The site on this DUF4180 domain-containing protein posed a problem of mixed chemistry. Its largely helical surface set leucine, isoleucine and tyrosine side chains among acids and a lysine, so a binder had to cover nonpolar groups without stranding the charges beside them.

Target: MTTTLETIHDVPVLMCAAEGGRIARESDALDLIGDAGYQGAGWVVVPVERFDEAFFELRTRVAGDIVQKFVQYGVRLAVIGDISRHTEASSSLRDFVRECNRGRQTWFLTDLDELRDRLRG

Starting 81-residue minibinder: MSEELKAVEEFVSVMEKTLKAYESGKLSTSDLKKIFDALQVFIKEFLERLEKRLSKKEFREARGRIYAANIKIDLALARAQ

All structures and binding outcomes were computed, not measured. The binder initially engaged the site through its third helix. A script edited the best design so far, the incumbent, which was replaced only when a variant surpassed it. Below, edited residues belong to the binder and their contact partners to the target.

## Variant 1

The edits were I71L, D74K, A78L and R79G. I71 had lain against target L30, I33 and Y73, and A78 against S27. D74 had touched L30, paired with K69 and hydrogen-bonded to Y73, while R79 had paired with D31. For this variant, predicted binding deteriorated sharply. No reliable pose emerged; a lysine facing K69 may have turned attraction into repulsion.

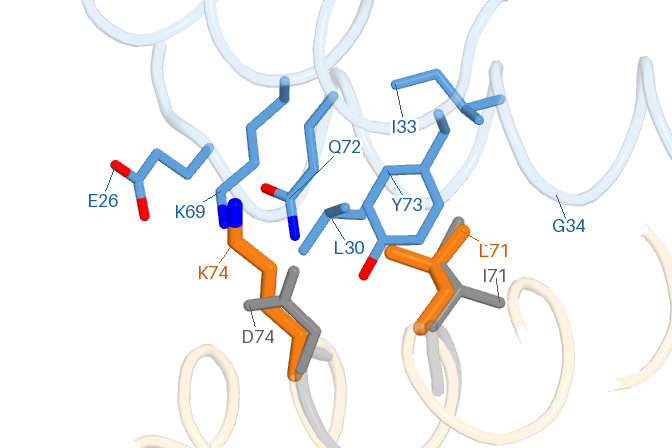
I71L and D74K overlaid on the earlier pose near target L30, K69 and Y73, with old side chains gray, new ones orange and target residues blue. Each close-up shows one of several predicted models, with close polar atoms joined by dashes; the text goes by what most predictions agree on, which may be fewer bonds.

## Variant 2

N70K, L75H and A78Y replaced a hydrogen-bond partner of target Y73, a leucine resting on S27 and L30, and an alanine beside S27. The variant was predicted to bind far less tightly than the incumbent. Its placement was uncertain, leaving the cause unresolved.

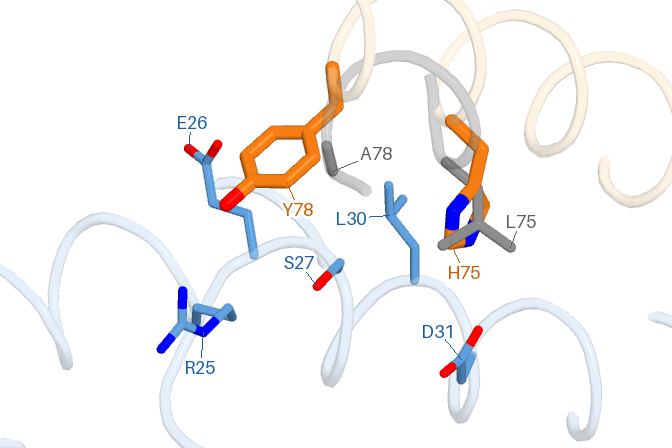
L75H and A78Y near target S27, L30 and D31.

## Variant 3

L75F and R79L altered the contacts with target S27 and L30 and the salt bridge to D31. Carrying them, the binder was expected to attach less firmly. F75 retained only S27, which L79 merely grazed. Uncovering L30 and leaving D31 unpaired probably both mattered.

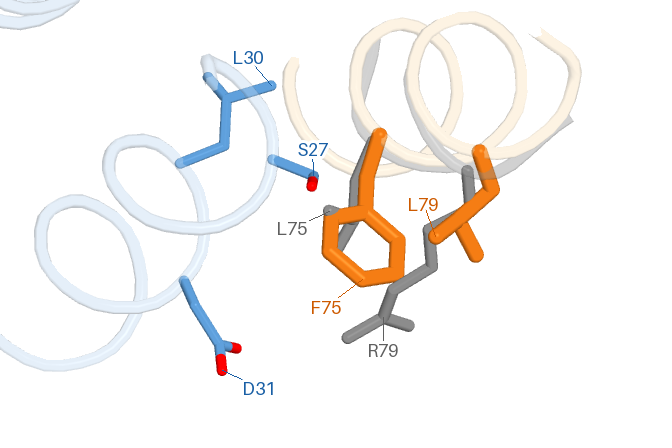
L75F and R79L with target S27, L30 and D31.

## Variant 4

D74N neutralized the partner of target K69 and Y73, and A78G removed the methyl group beside S27. Modelled binding deteriorated greatly. No dependable pose remained. Asparagine cannot form a salt bridge and glycine tends to loosen helices, so either edit could have been responsible.

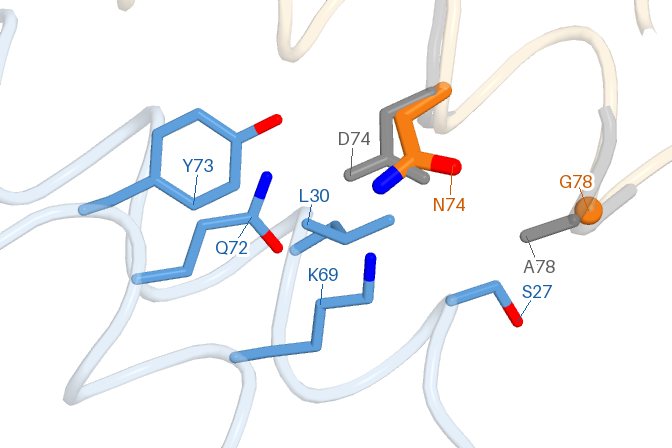
D74N and A78G overlaid on the earlier pose near target S27, K69 and Y73.

## Variant 5

I71M, L75M, A78N and R79L changed side chains that together touched target S27, L30, I33 and Y73 and paired with D31. The variant was computed to bind much less tightly. It could not be placed reliably; flexible methionines may have fitted poorly, and D31 had again lost its partner.

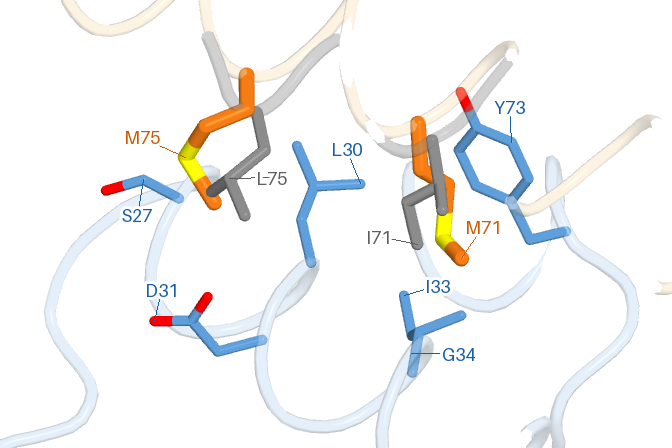
I71M and L75M near target L30, I33 and Y73.

## Variant 6

N70R and D74N changed the hydrogen bonding to target Y73 and the ion pair with K69, while A78I added bulk beside S27. Predicted attachment was far less firm. The pose was unresolved, but losing an acid and adding a base near K69 plausibly hurt.

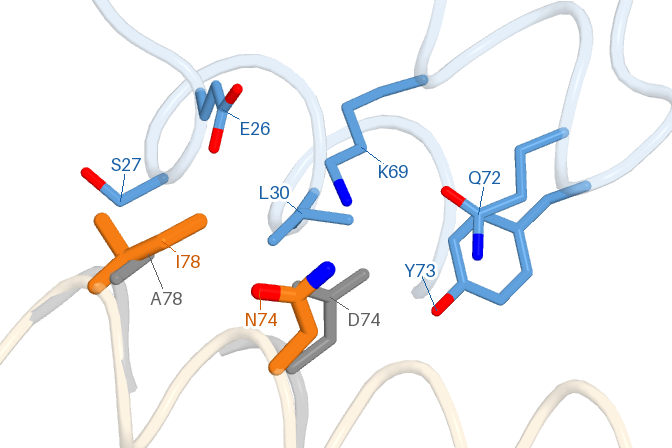
D74N and A78I overlaid on the earlier pose near target S27, K69 and Y73.

## Variant 7

G64Y filled a position without steady target contact, L75K replaced the leucine on S27 and L30, and R79E reversed the charge facing D31. Predicted binding improved, and this variant became the incumbent. Y64 lay against target G37 and Y38, K75 took over the salt bridge to D31, and E79 only brushed S27. Glycine leaves room for a ring to approach a helix closely, so Y64 probably added packing while K75 preserved the charge pairing.

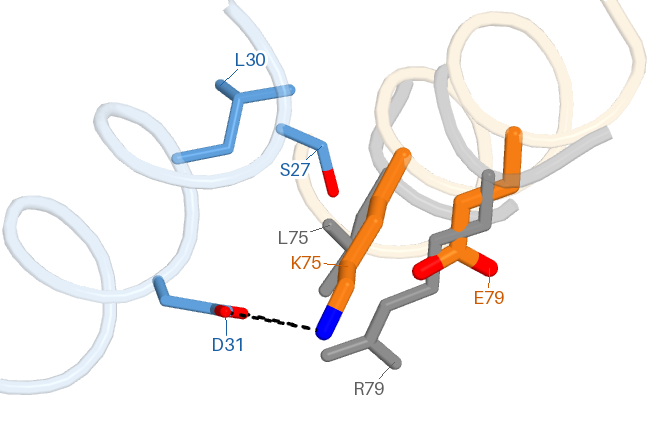
L75K and R79E with target S27, L30 and D31.

## Variant 8

F36L, in the second helix, and E79S changed residues that had just skimmed the target, at Q72 and Y73 and at S27 respectively. N70K and D74E changed partners of Y73 and K69. The variant was predicted to bind far less tightly than the incumbent. Without a trustworthy pose, no single edit could be blamed.

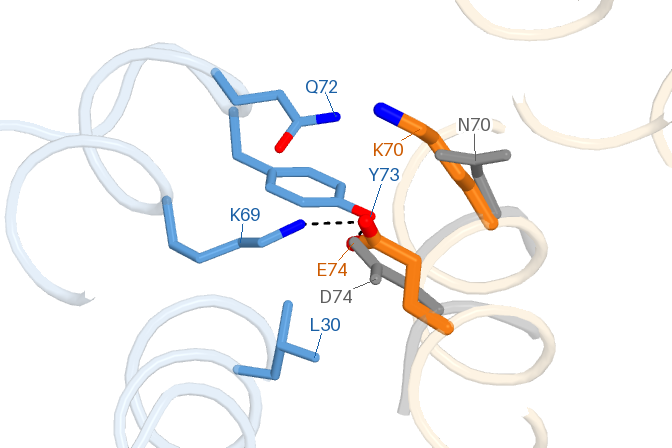
D74E and N70K near target K69, Q72 and Y73.

## Variant 9

F36Y added a hydroxyl to the ring skimming target Q72 and Y73, and A78L enlarged the residue beside S27. Carrying both, the binder was expected to attach much more firmly, and it became the incumbent. Y36 hydrogen-bonded to Q72, L78 reached E26, and K75 now also leaned on L30. Both edits probably extended the interface, though their shares were not separable. A78L had also appeared in variant 1, where its companions presumably caused the decline.

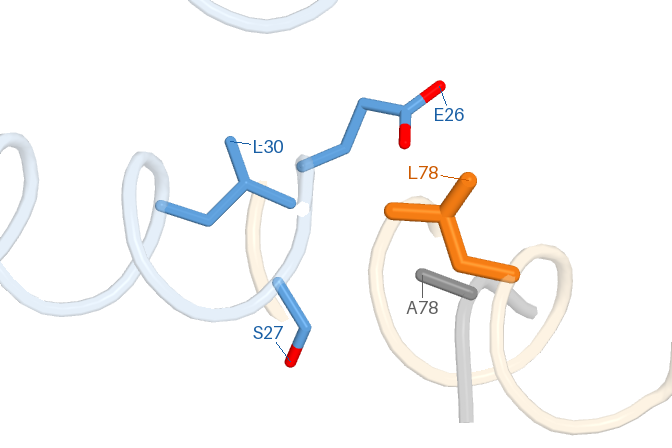
A78L with target E26, S27 and L30.

## Variant 10

Y67F, I71Y, D74E and L78K altered, respectively, the contact with target Y73, the packing among L30, I33 and Y73, the salt bridge to K69 and the contact with E26. Computed binding deteriorated steeply. No credible pose was found; tyrosine may have been too large for the space I71 had filled.

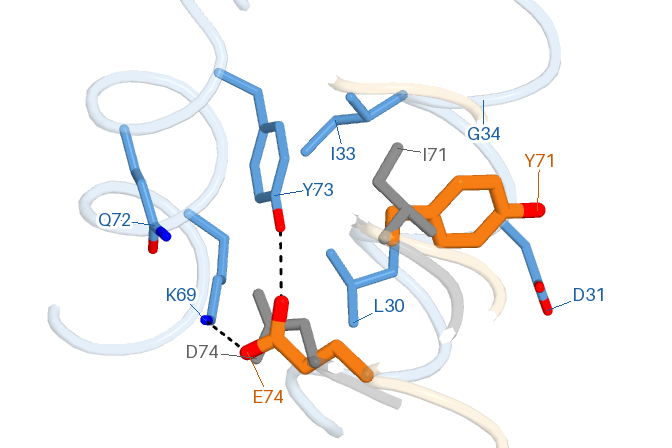
I71Y and D74E near target L30, I33, K69 and Y73.

## Variant 11

Y36K, Y64F and K75H changed the partners of target Q72, of G37 and Y38, and of L30 and D31. E79D changed a residue now without steady contact. The variant was modelled as binding much less tightly. Its pose was uncertain, but histidine, shorter and mostly neutral, was probably a poor substitute opposite D31.

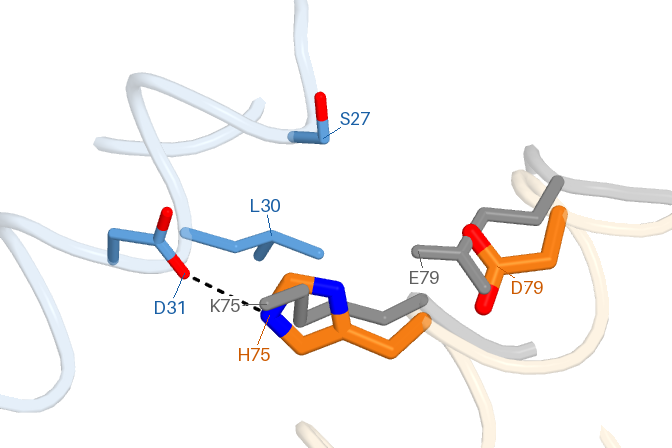
K75H and E79D near target S27, L30 and D31.

## Variant 12

Y67F, N70Q and D74E conservatively changed residues around target Y73, including the partner of K69, and L78M replaced the leucine on E26. Predicted attachment was far less firm. F67 and E74 kept the old contacts and M78 added S27 and L30, but Q70 lost the hydrogen bond to Y73 and the unedited Y36 lost its bond to Q72. Longer side chains may have disturbed the polar geometry.

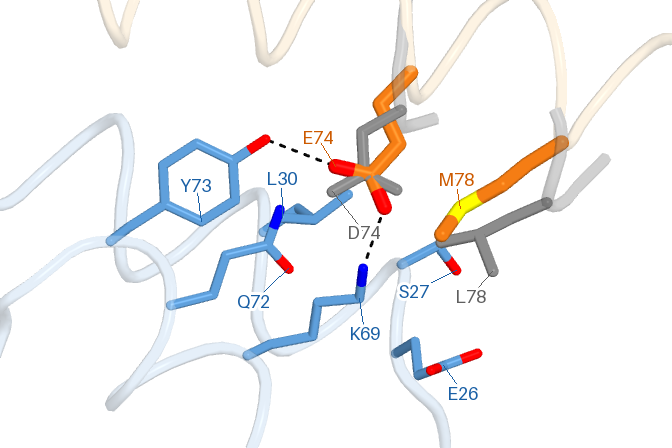
D74E and L78M with target E26, L30, K69 and Y73.

## Variant 13

Y36W, K75I and L78Y replaced the hydroxyl bonded to target Q72, the lysine spanning L30 and D31, and the leucine on E26. Predicted binding deteriorated markedly. No convincing pose resulted; isoleucine could not pair with D31, and the larger rings may have crowded the interface.

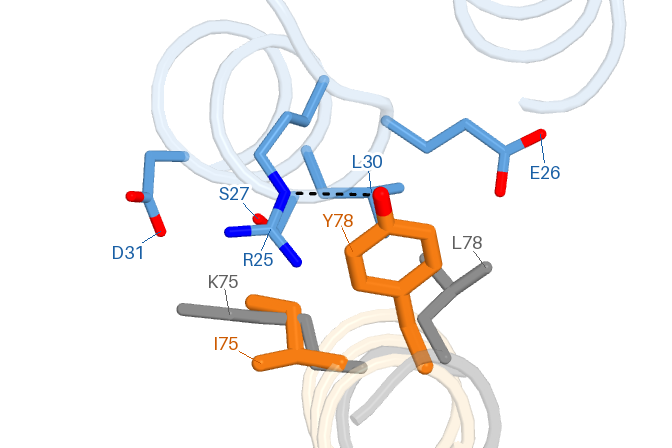
L78Y and K75I near target E26, L30 and D31.

## Variant 14

E3S and E16Q lay in the first helix, Q40A and R49F in the second. Only Q40 had touched the target, lightly, at Q72. The variant was predicted to bind more tightly and became the incumbent. None of the new residues made steady contact, but Y36 gained a hydrogen bond to target K69. Trimming nearby Q40 may have let it settle, although the contacts did not establish this.

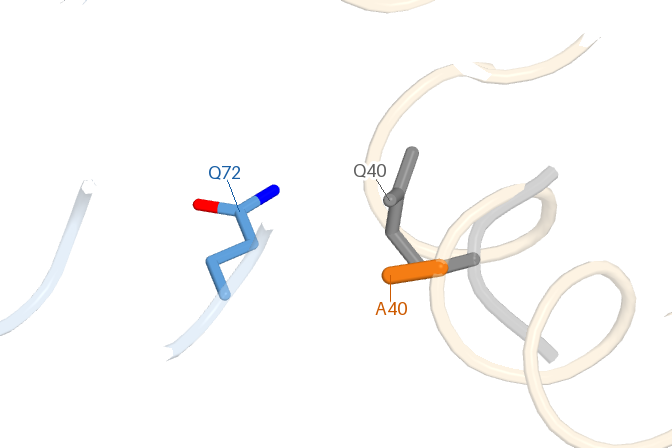
Q40A beside target Q72.

## Variant 15

Y36F and Y64F removed hydroxyls from the rings bonded to target K69 and Q72 and resting on G37 and Y38. N70D and L78I changed partners of Y73 and E26. The binder was expected to attach less firmly. F64, D70 and I78 kept their partners, whereas F36 only grazed Q72 and Y73, making its lost hydrogen bonds the likeliest cause.

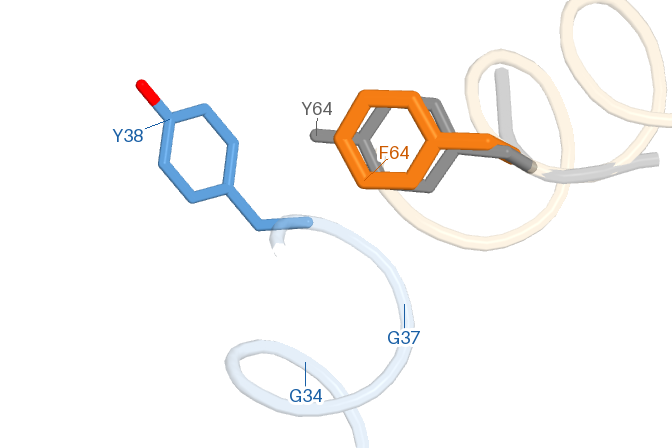
Y64F with target G34, G37 and Y38.

## Variant 16

Y36T and Y67Q removed the tyrosines that bonded to target K69 and Q72 and lay against Y73. Modelled binding deteriorated greatly. T36 made no steady contact, while Q67 still touched Y73 and hydrogen-bonded to its backbone. Threonine's hydroxyl apparently lacked the reach, and the new bond did not compensate.

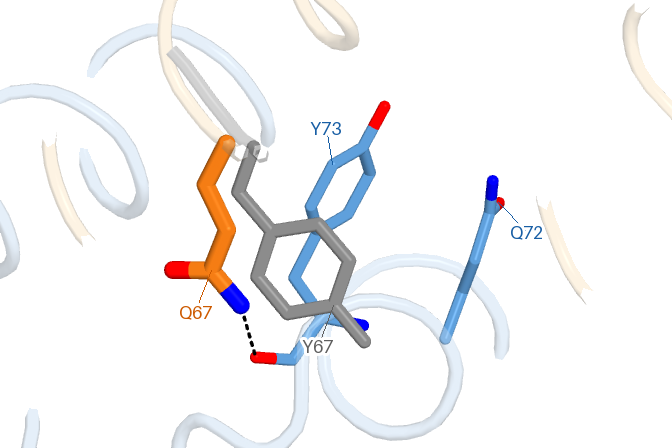
Y67Q with target Q72 and Y73.

## Variant 17

Y36Q, R63Q, Y64F and D74P changed, respectively, the partners of target K69 and Q72, of the G74 backbone in a loop, of G37 and Y38, and of L30, K69 and Y73. The variant was computed to bind far less tightly. Its placement was unreliable; proline removed the charge and probably distorted the third helix.

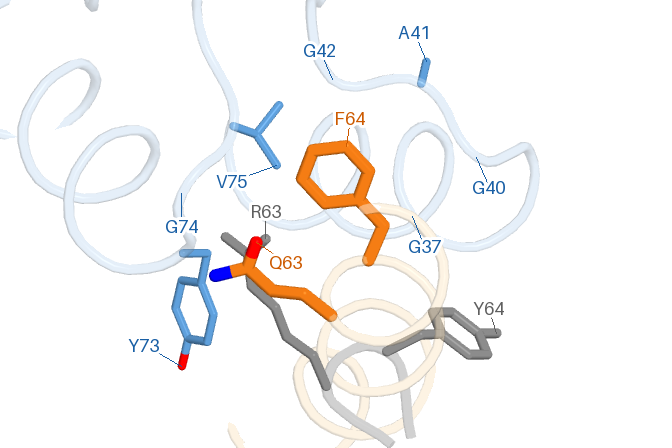
Y64F and R63Q near target G37, Y73 and G74.

## Variant 18

Y36F and Y67F removed hydroxyls from the residues engaging target K69, Q72 and Y73. I71S and D74S shortened side chains that had covered L30, I33 and Y73 and paired with K69. Predicted attachment was much less firm. No secure pose emerged, plausibly because central packing and polar anchors were lost together.

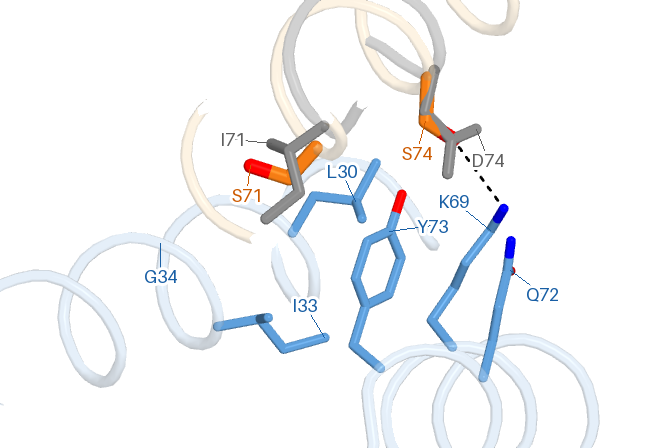
I71S and D74S near target L30, I33, K69 and Y73.

## What the site favored

The best design was variant 14, which had a confidently modelled interface and was predicted to bind far better than the start. It carried E3S, E16Q, F36Y, Q40A, R49F, G64Y, L75K, A78L and R79E.

Final binder: MSSELKAVEEFVSVMQKTLKAYESGKLSTSDLKKIYDALAVFIKEFLEFLEKRLSKKEFREARYRIYAANIKIDKALLEAQ

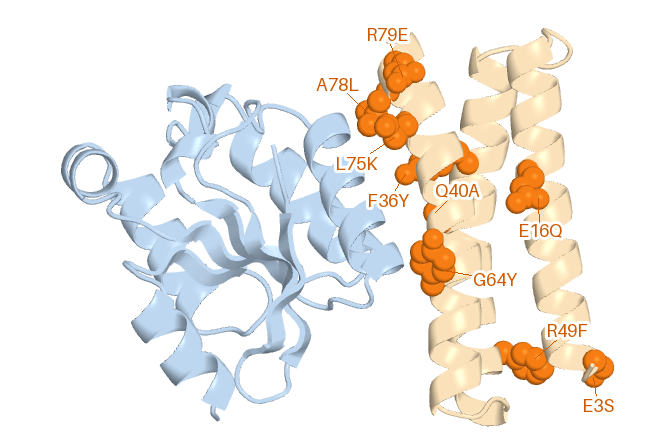
The final complex, target pale blue and binder pale orange, with side chains that differ from the start as orange spheres.

The predictions favored a compact nonpolar center ringed by polar groups of the right length. Binder I71 filled the space among target L30, I33 and Y73. Beside it, D74 paired with K69 and joined N70 in hydrogen bonding to Y73, against which Y67 rested. At the edges, the binder was best served by a tyrosine at 36 reaching target K69 and Q72, an aromatic ring at 64 over G37 and Y38, a lysine at 75 spanning L30 and D31, and a leucine at 78 against E26. Binder R63 held the target's G74 backbone.

The predictions disfavored replacing binder I71 or D74, giving up Y36 once it was in place, and leaving target D31 without a positive partner. Even conservative edits around target Y73 fared poorly. Because edits always came in groups, these preferences remained inferences about individual positions.